Biochemist: The target is the YbaB/EbfC family DNA-binding protein from Nonomuraea deserti: MAVSEPDAAIGRLESLTGTGESPGGRARAVVSAGGLVEEISLGPRAMRMTSQELTAEVLAAVEGARTDERRKAQQVMSEALGEAIAPDELDPDKVAARLARMLASVEALRPSGQV

The starting minibinder is: SKLKKKIEEIRKEAKELAEELKEEGKELVEEFKEEGKEAEDKAKILAAFLAIQGQDVVNTVEGNLAIIEAN

Modelled complex:
Amino acid sequence: MAVSEPDAAIGRLESLTGTGESPGGRARAVVSAGGLVEEISLGPRAMRMTSQELTAEVLAAVEGARTDERRKAQQVMSEALGEAIAPDELDPDKVAARLARMLASVEALRPSGQV
Amino acid sequence: SKLKKKIEEIRKEAKELAEELKEEGKELVEEFKEEGKEAEDKAKILAAFLAIQGQDVVNTVEGNLAIIEAN
């Protein structure tokens, strides 16, 4: 893919969405570029869950949507850059590790007994 | 409060990472500006990707913290 303007590739990145569903399909989420939640949809079977179970399903759907958006963004980057720039210090796995550590710190703040 | 202070520390860490990524993007564009238009254009694309990753970090952390604060 040989784009003569960077704006086209940047536009693709900025217009991406990710979608995700909870494992049972009871919650679905859509996020925009940068992980902003655009939509949460609940299936008819969502009414059979406790509020704690529903919260977990929604978070799983959002996490799946963010994973999907990141995968699509990496694809756009691979198509736009190829191997011409291989940024060692900009390794997506390193950013993901820092995010995971921050999310673990968030999880540690949950009150005892909440799932 | 102790809980509120910890929440703000995590929020600050997320924003700091986002700023680090944005700054790295700016440095890449400046570094490659002198190497030609193709290199500069690729650096601009990478800078946009890094800025989006930073937004993703902040939004992901804020979303999870909002649930903690609601409880």
């Amino acid at each position: 893919m040989a784009v003569s303007e960077p704006d086209a590739a940047i536009g693709r990145l900025e217009s991406l969405t990710g979608t995700g569903e909870s494992p049972g399909g009871r919650a679905r989420a859509v996020v925009s570029a940068g992980g902003l939640v655009e939509e949460i949809s609940l299936g008819p079977r969502a009414m059979r869950m406790t509020s704690q179970e529903l919260t977990a399903e929604v978070l799983a759907a959002v996490e799946g949507a963010r994973t999907d958006e990141r995968r699509k963004a990496q694809q756009v980057m691979s198509e736009a850059l190829g191997e011409a720039i291989a940024p060692d210090e900009l390794d997506p796995d390193k950013v993901a590790a820092r995010l995971a550590r921050m999310l673990a710190s968030v999880e540690a703040l949950r009150p005892s007994g909440q799932v | 409060s102790k809980l509120k202070k910890k929440i703000e520390e995590i929020r600050k860490e997320a924003k700091e990472l986002a700023e680090e990524l944005k700054e790295e993007g700016k440095e890449l564009v400046e570094e490659f500006k002198e190497e030609g238009k193709e290199a500069e254009d690729k650096a601009k694309i990478l800078a946009a990707f890094l800025a989006i990753q930073g937004q993703d970090v902040v939004n992901t952390v804020e979303g999870n913290l909002a649930i903690i604060e609601a409880n």

Structural biologist: All the structures and binding effects we discuss are predicted, not measured.

Biochemist: The first candidate changes the binder with I10M in helix 1 and N71Y at its tail. How does it fare?

Structural biologist: It ranks about level, so the start remains the template. Methionine keeps target V106 but trades S105 and L109 for M102 and L103. Tyrosine reaches target L54 and T55, while binder V61 loses target M102. Contacts are rearranged without a clear benefit.

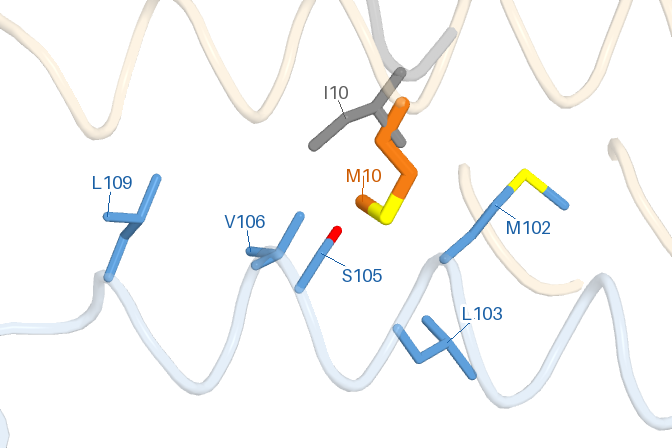
I10M beside target M102, L103, S105, V106 and L109, with the old side chain gray, the new one orange and target residues blue. These views use one predicted model apiece and draw its polar contacts as dashes; a bond that most other predictions lack is treated as absent in the text.

Biochemist: What about I7F in helix 1, with D41A and A48M in helix 2?

Structural biologist: That comes out far behind in the prediction, with no reliable placement. In the template, I7 grazes target L109, D41 meets P6, and A48 sits against target I10. Methionine might crowd alanine's spot, but any of the changes could be responsible.

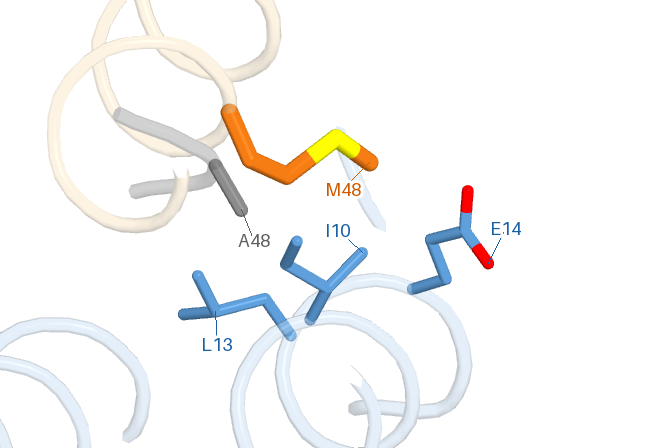
A48M with target I10, L13 and E14.

Biochemist: And L17M in helix 1 with Q53N in helix 2?

Structural biologist: It ranks lower. Leucine rests against target R98 and M102, whereas methionine only brushes M102. The shorter asparagine loses glutamine's light contact with target P92 and V95. Binder E20 also loses its salt bridge to target R98, suggesting that this stretch loosens.

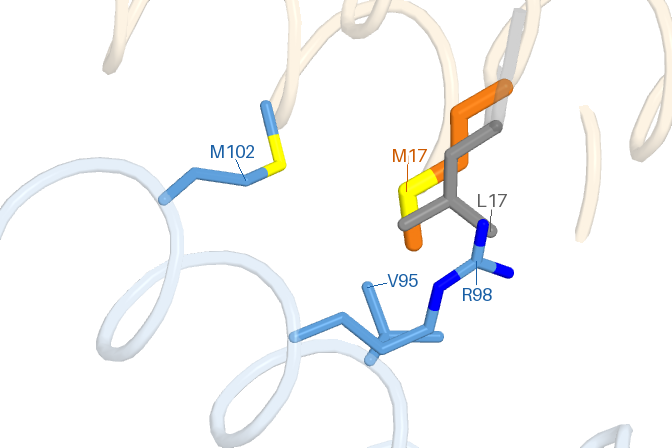
L17M with target V95, R98 and M102.

Biochemist: What do L46Y and F49K do in helix 2?

Structural biologist: Together they are predicted to stabilize the complex, and this becomes the template. Leucine meets target M77 and P87. Tyrosine covers M77, L81, I85 and A86, and hydrogen-bonds to the backbone of I85 and A86. Lysine keeps phenylalanine's contact with target M77 but gives up L13 and A73. A ring with a polar tip plausibly suits this mix of nonpolar side chains and exposed backbone, though neither change is tested alone.

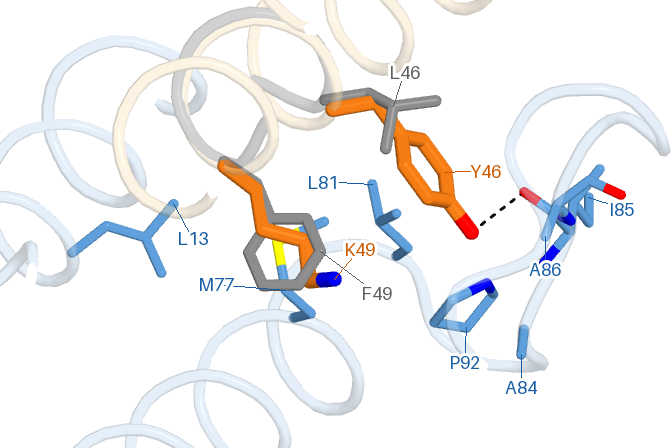
L46Y and F49K with target L13, M77, L81, I85 and A86.

Biochemist: Staying in helix 2, what about K42F, D56P and N59T?

Structural biologist: The candidate ranks far lower, and its position on the target is uncertain. In the template, K42 touches target L81, while D56 and N59 both hydrogen-bond to the backbone of target G34. Proline lacks a backbone NH and tends to distort helices, making it a suspect, but an unproven one.

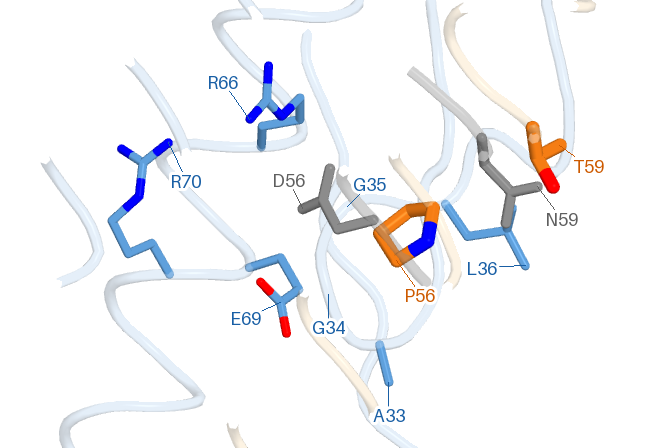
D56P and N59T with target G34, L36, R66 and R70.

Biochemist: How about T60Q in helix 2 with N71Q at the tail?

Structural biologist: This is a poorer predicted binder. Q60 stays against target R66 and L99 but lacks threonine's hydrogen bond to R66 and its contact with L103. Q71 only skims target R110 and P111, where asparagine has no stable partner. Binder D56 also loses its salt bridge to target R70.

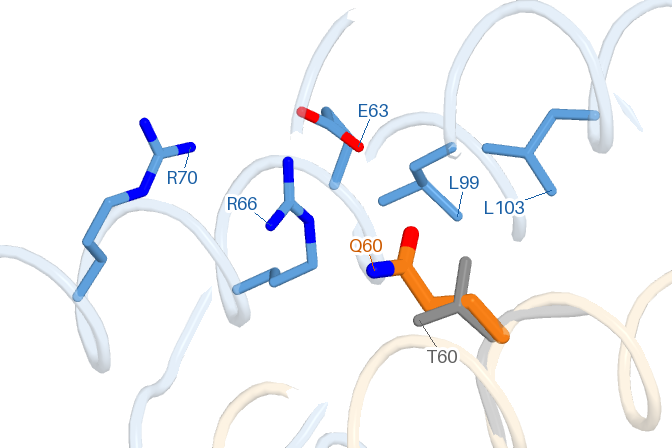
T60Q with target R66, R70, L99 and L103.

Biochemist: Suppose we take I10L in helix 1, with Q55N and N64V in helix 2?

Structural biologist: They are predicted to destabilize the complex. The binder shifts, and L10 loses isoleucine's hold on target S105 and V106. N55 keeps only a trace of the contact with target G34, and V64 leaves target L103 to graze L59. With the whole pose moving, individual effects are hard to separate.

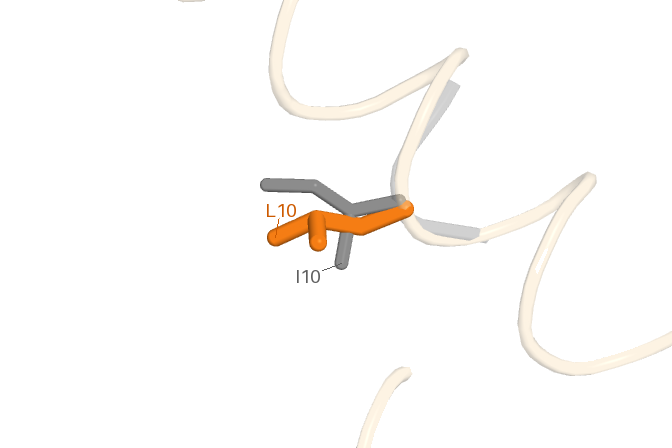
I10L with the old binder laid onto the new pose and no target residue close enough to draw.

Biochemist: What happens with E13I and A14L in helix 1, plus K49R in helix 2?

Structural biologist: The prediction puts it behind. I13 keeps target M102, and L14 meets it more fully than alanine does. R49 retains target M77, adding L13 and a salt bridge to E69. However, binder E20 and L21 lose target R98 and V95, so the local gains may come at the expense of helix 1's seating.

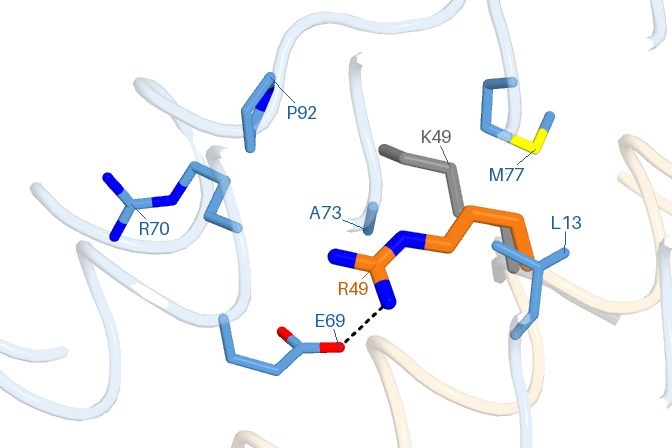
K49R with target L13, E69 and M77.

Biochemist: And L28E in helix 1, with K49A and L50F in helix 2?

Structural biologist: It ranks much lower, with no dependable bound structure. In the template, L28 brushes target P87, K49 lies against M77, and L50 meets L90. Adding charge, removing a long side chain and adding bulk could each disturb this largely nonpolar region.

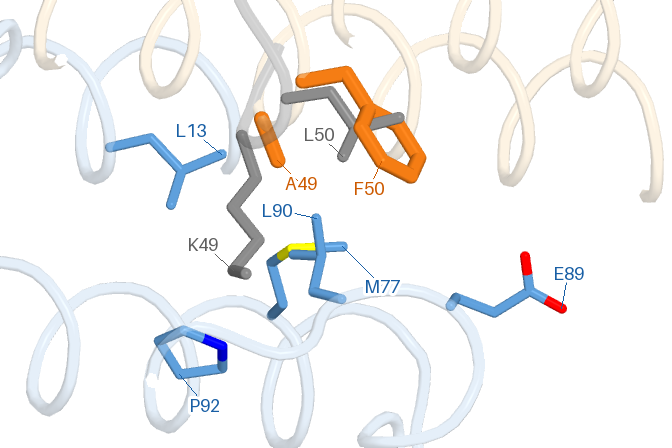
K49A and L50F with target L13, M77, L90 and P92.

Biochemist: What about I52F and D56N, both in helix 2?

Structural biologist: That is a far poorer predicted binder. F52 touches target L13, E14 and A33, just as isoleucine does. N56 keeps the backbone hydrogen bond to target G34, but loses both the R70 salt bridge and the like-charge pairing with E69. Binder Y46 comes away from target M77, L81 and I85, perhaps because the bulkier F52 alters how the helix sits.

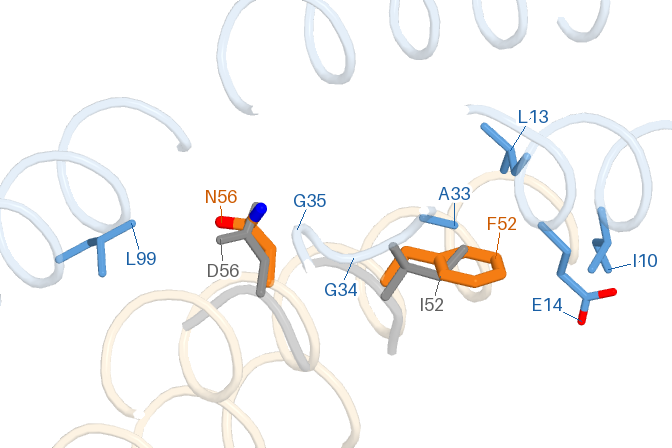
I52F and D56N with target L13, E14, A33 and G34.

Biochemist: And if D56N is paired with N71R at the tail?

Structural biologist: It comes out behind in the prediction. Again N56 keeps target G34 without the R70 salt bridge. Unlike asparagine, R71 reaches target T55, but it brings positive charge near R110. The smaller setback hints that I52F adds to the previous candidate's loss.

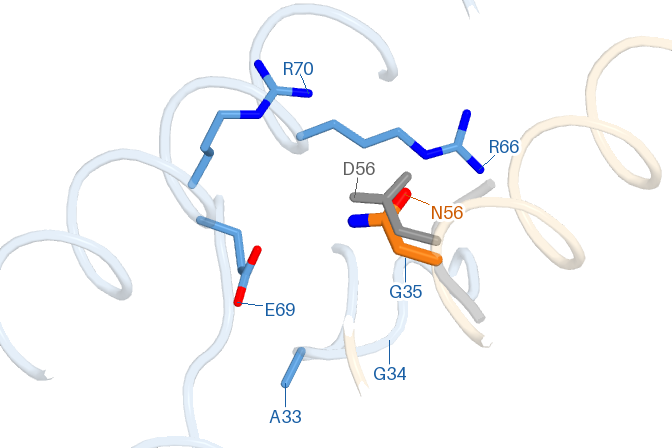
D56N with target G34, E69 and R70.

Biochemist: How does I7L in helix 1 do with I45M and D56R in helix 2?

Structural biologist: It ranks far lower, and the prediction cannot place it with confidence. The template's I7 is marginal at target L109, but I45 nestles among P6, A9, M77 and L81. Methionine might fit there less well, and R56 could be repelled by target R70. Both explanations are conjecture.

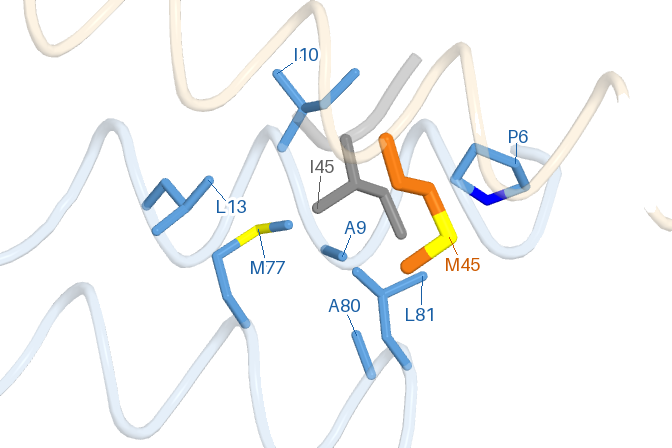
I45M with target P6, A9, M77 and L81.

Biochemist: What of L3E and E20D in helix 1, with V57M in helix 2?

Structural biologist: The set is predicted to destabilize the complex. E3 retains little of leucine's contact with target L109. D20 loses the R98 salt bridge, probably because it is shorter. M57 settles against target L99, which valine only skims, but that apparently does not compensate.

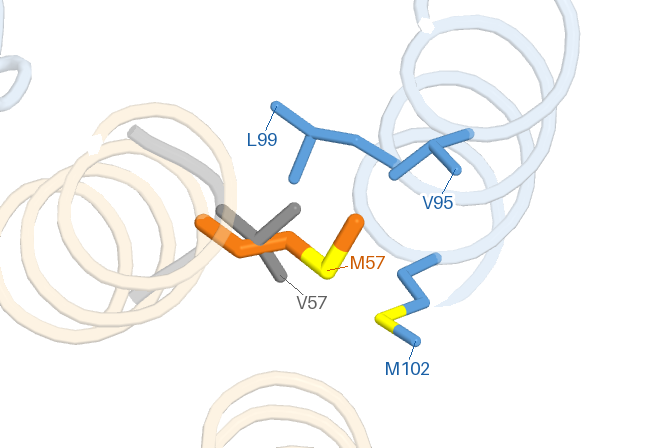
V57M with target V95, L99 and M102.

Biochemist: And L28T in helix 1 with A66D in helix 2?

Structural biologist: That ranks lower. Threonine drops a faint contact with target P87, and position 66 has no lasting partner before or after. Binder T60 and V61 lose target L103 and M102. The changed residues' own contacts explain little, though both replacements favor helices less.

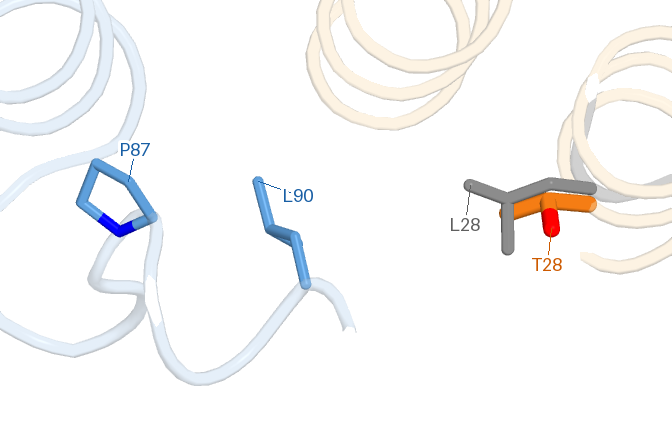
L28T with target P87 and L90.

Biochemist: What about L3F in helix 1, with D41L and V57I in helix 2?

Structural biologist: It falls far behind in the prediction. F3 spreads from target L109 onto V106, R110 and P111, L41 keeps P6, and I57 engages L99 more fully. Yet binder E20 and L21 again lose target R98 and V95. The contacts do not readily explain so large a drop.

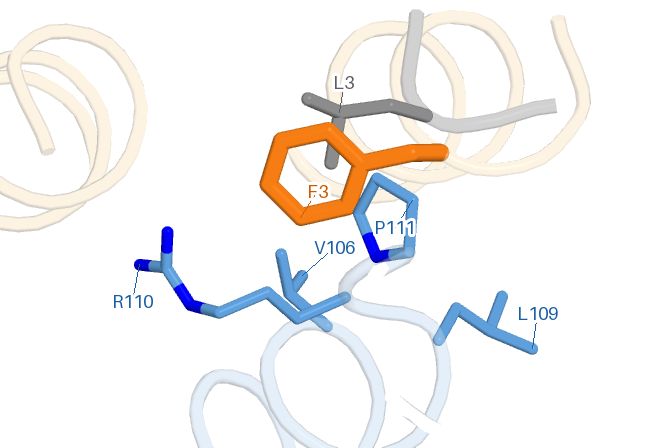
L3F with target V106, L109, R110 and P111.

Biochemist: How about L17D in helix 1, with N59W and V61S in helix 2?

Structural biologist: This is a much poorer predicted binder, with no trustworthy pose. The template's L17 and V61 lie against target R98 and M102, respectively, and N59 hydrogen-bonds to the G34 backbone. Losing nonpolar surface could hurt, as could forcing tryptophan against that target loop.

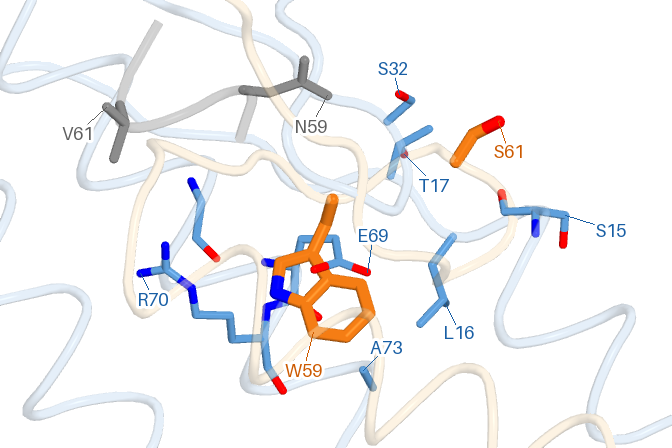
N59W and V61S laid onto the template's pose, with target S32, R66, E69 and R70.

Biochemist: What if D56Q in helix 2 joins T60Q and N71Q?

Structural biologist: The candidate comes out ahead in the prediction and becomes the template. Q56 keeps target G34 and, although it gives up the R70 salt bridge, hydrogen-bonds to the A33 backbone and to E69. Q60 again touches target R66 and L99, while Q71 now meets S51 and Q52 and hydrogen-bonds to T55.

T60Q and N71Q rank lower without D56Q, so it makes the difference in this combination. Glutamine probably turns repulsion from E69 into a hydrogen bond, with a reach that asparagine lacks.

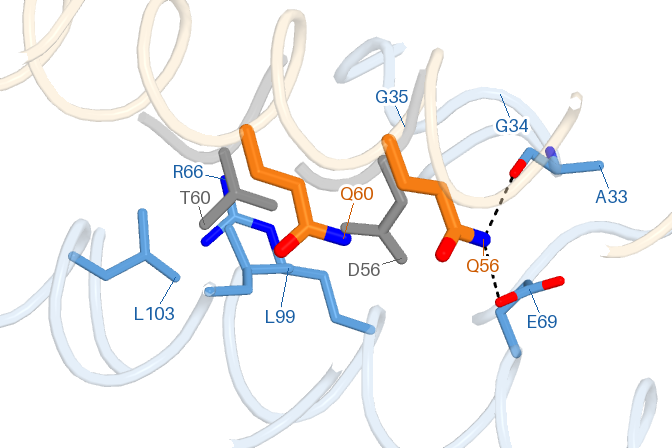
D56Q and T60Q with target A33, G34, R66, E69 and L99.

Biochemist: And Y46L with N64M, both in helix 2?

Structural biologist: They are predicted to destabilize the complex greatly. Leucine keeps target M77, L81 and I85, but loses A86, P87 and the hydrogen bond that tyrosine makes in this template to the L90 backbone. M64 exchanges target L59, L103 and a hydrogen bond to R66 for contact with V106. Either loss of polar anchoring could matter.

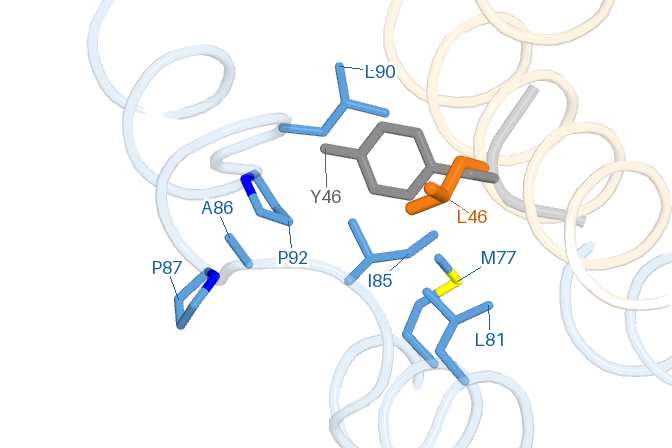
Y46L with target M77, L81, I85, A86, P87 and L90.

Biochemist: Which design is best overall?

Structural biologist: The one carrying L46Y, F49K, D56Q, T60Q and N71Q. It ranks far above the start, with a confidently predicted interface: SKLKKKIEEIRKEAKELAEELKEEGKELVEEFKEEGKEAEDKAKIYAAKLAIQGQQVVNQVEGNLAIIEAQ

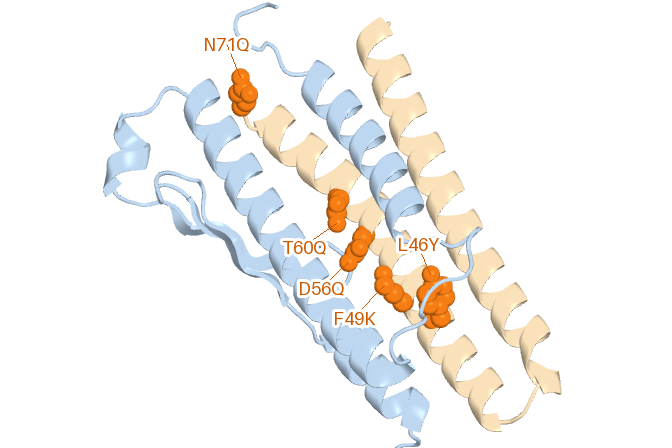
The final complex, with the target pale blue, the binder pale orange and side chains that differ from the start as orange spheres.

Biochemist: So what does this target want from a binder?

Structural biologist: The predictions favor nonpolar contact along both helices, anchored by well-placed polar groups. In helix 1, they favor keeping L3, I10, L17 and L21 against the target stretch from V95 to L109, with glutamate at 20 to reach R98.

In helix 2, they favor aliphatic I45 and I52 against target P6, L13 and M77, and tyrosine at 46, paired with K49, to cover the region from M77 to P87 and bond to loop backbone. Around target G34, R66 and E69, they favor neutral amides: glutamine at 56, alongside N59, Q60 and N64. Glutamine at 71 can then reach target T55.

They disfavor candidates with proline or arginine at 56, extra bulk at 48, 52 or 59, or new contacts that cost the hold on target R98 and V95. Since the changes come in groups, these are warnings about combinations more than verdicts on single residues.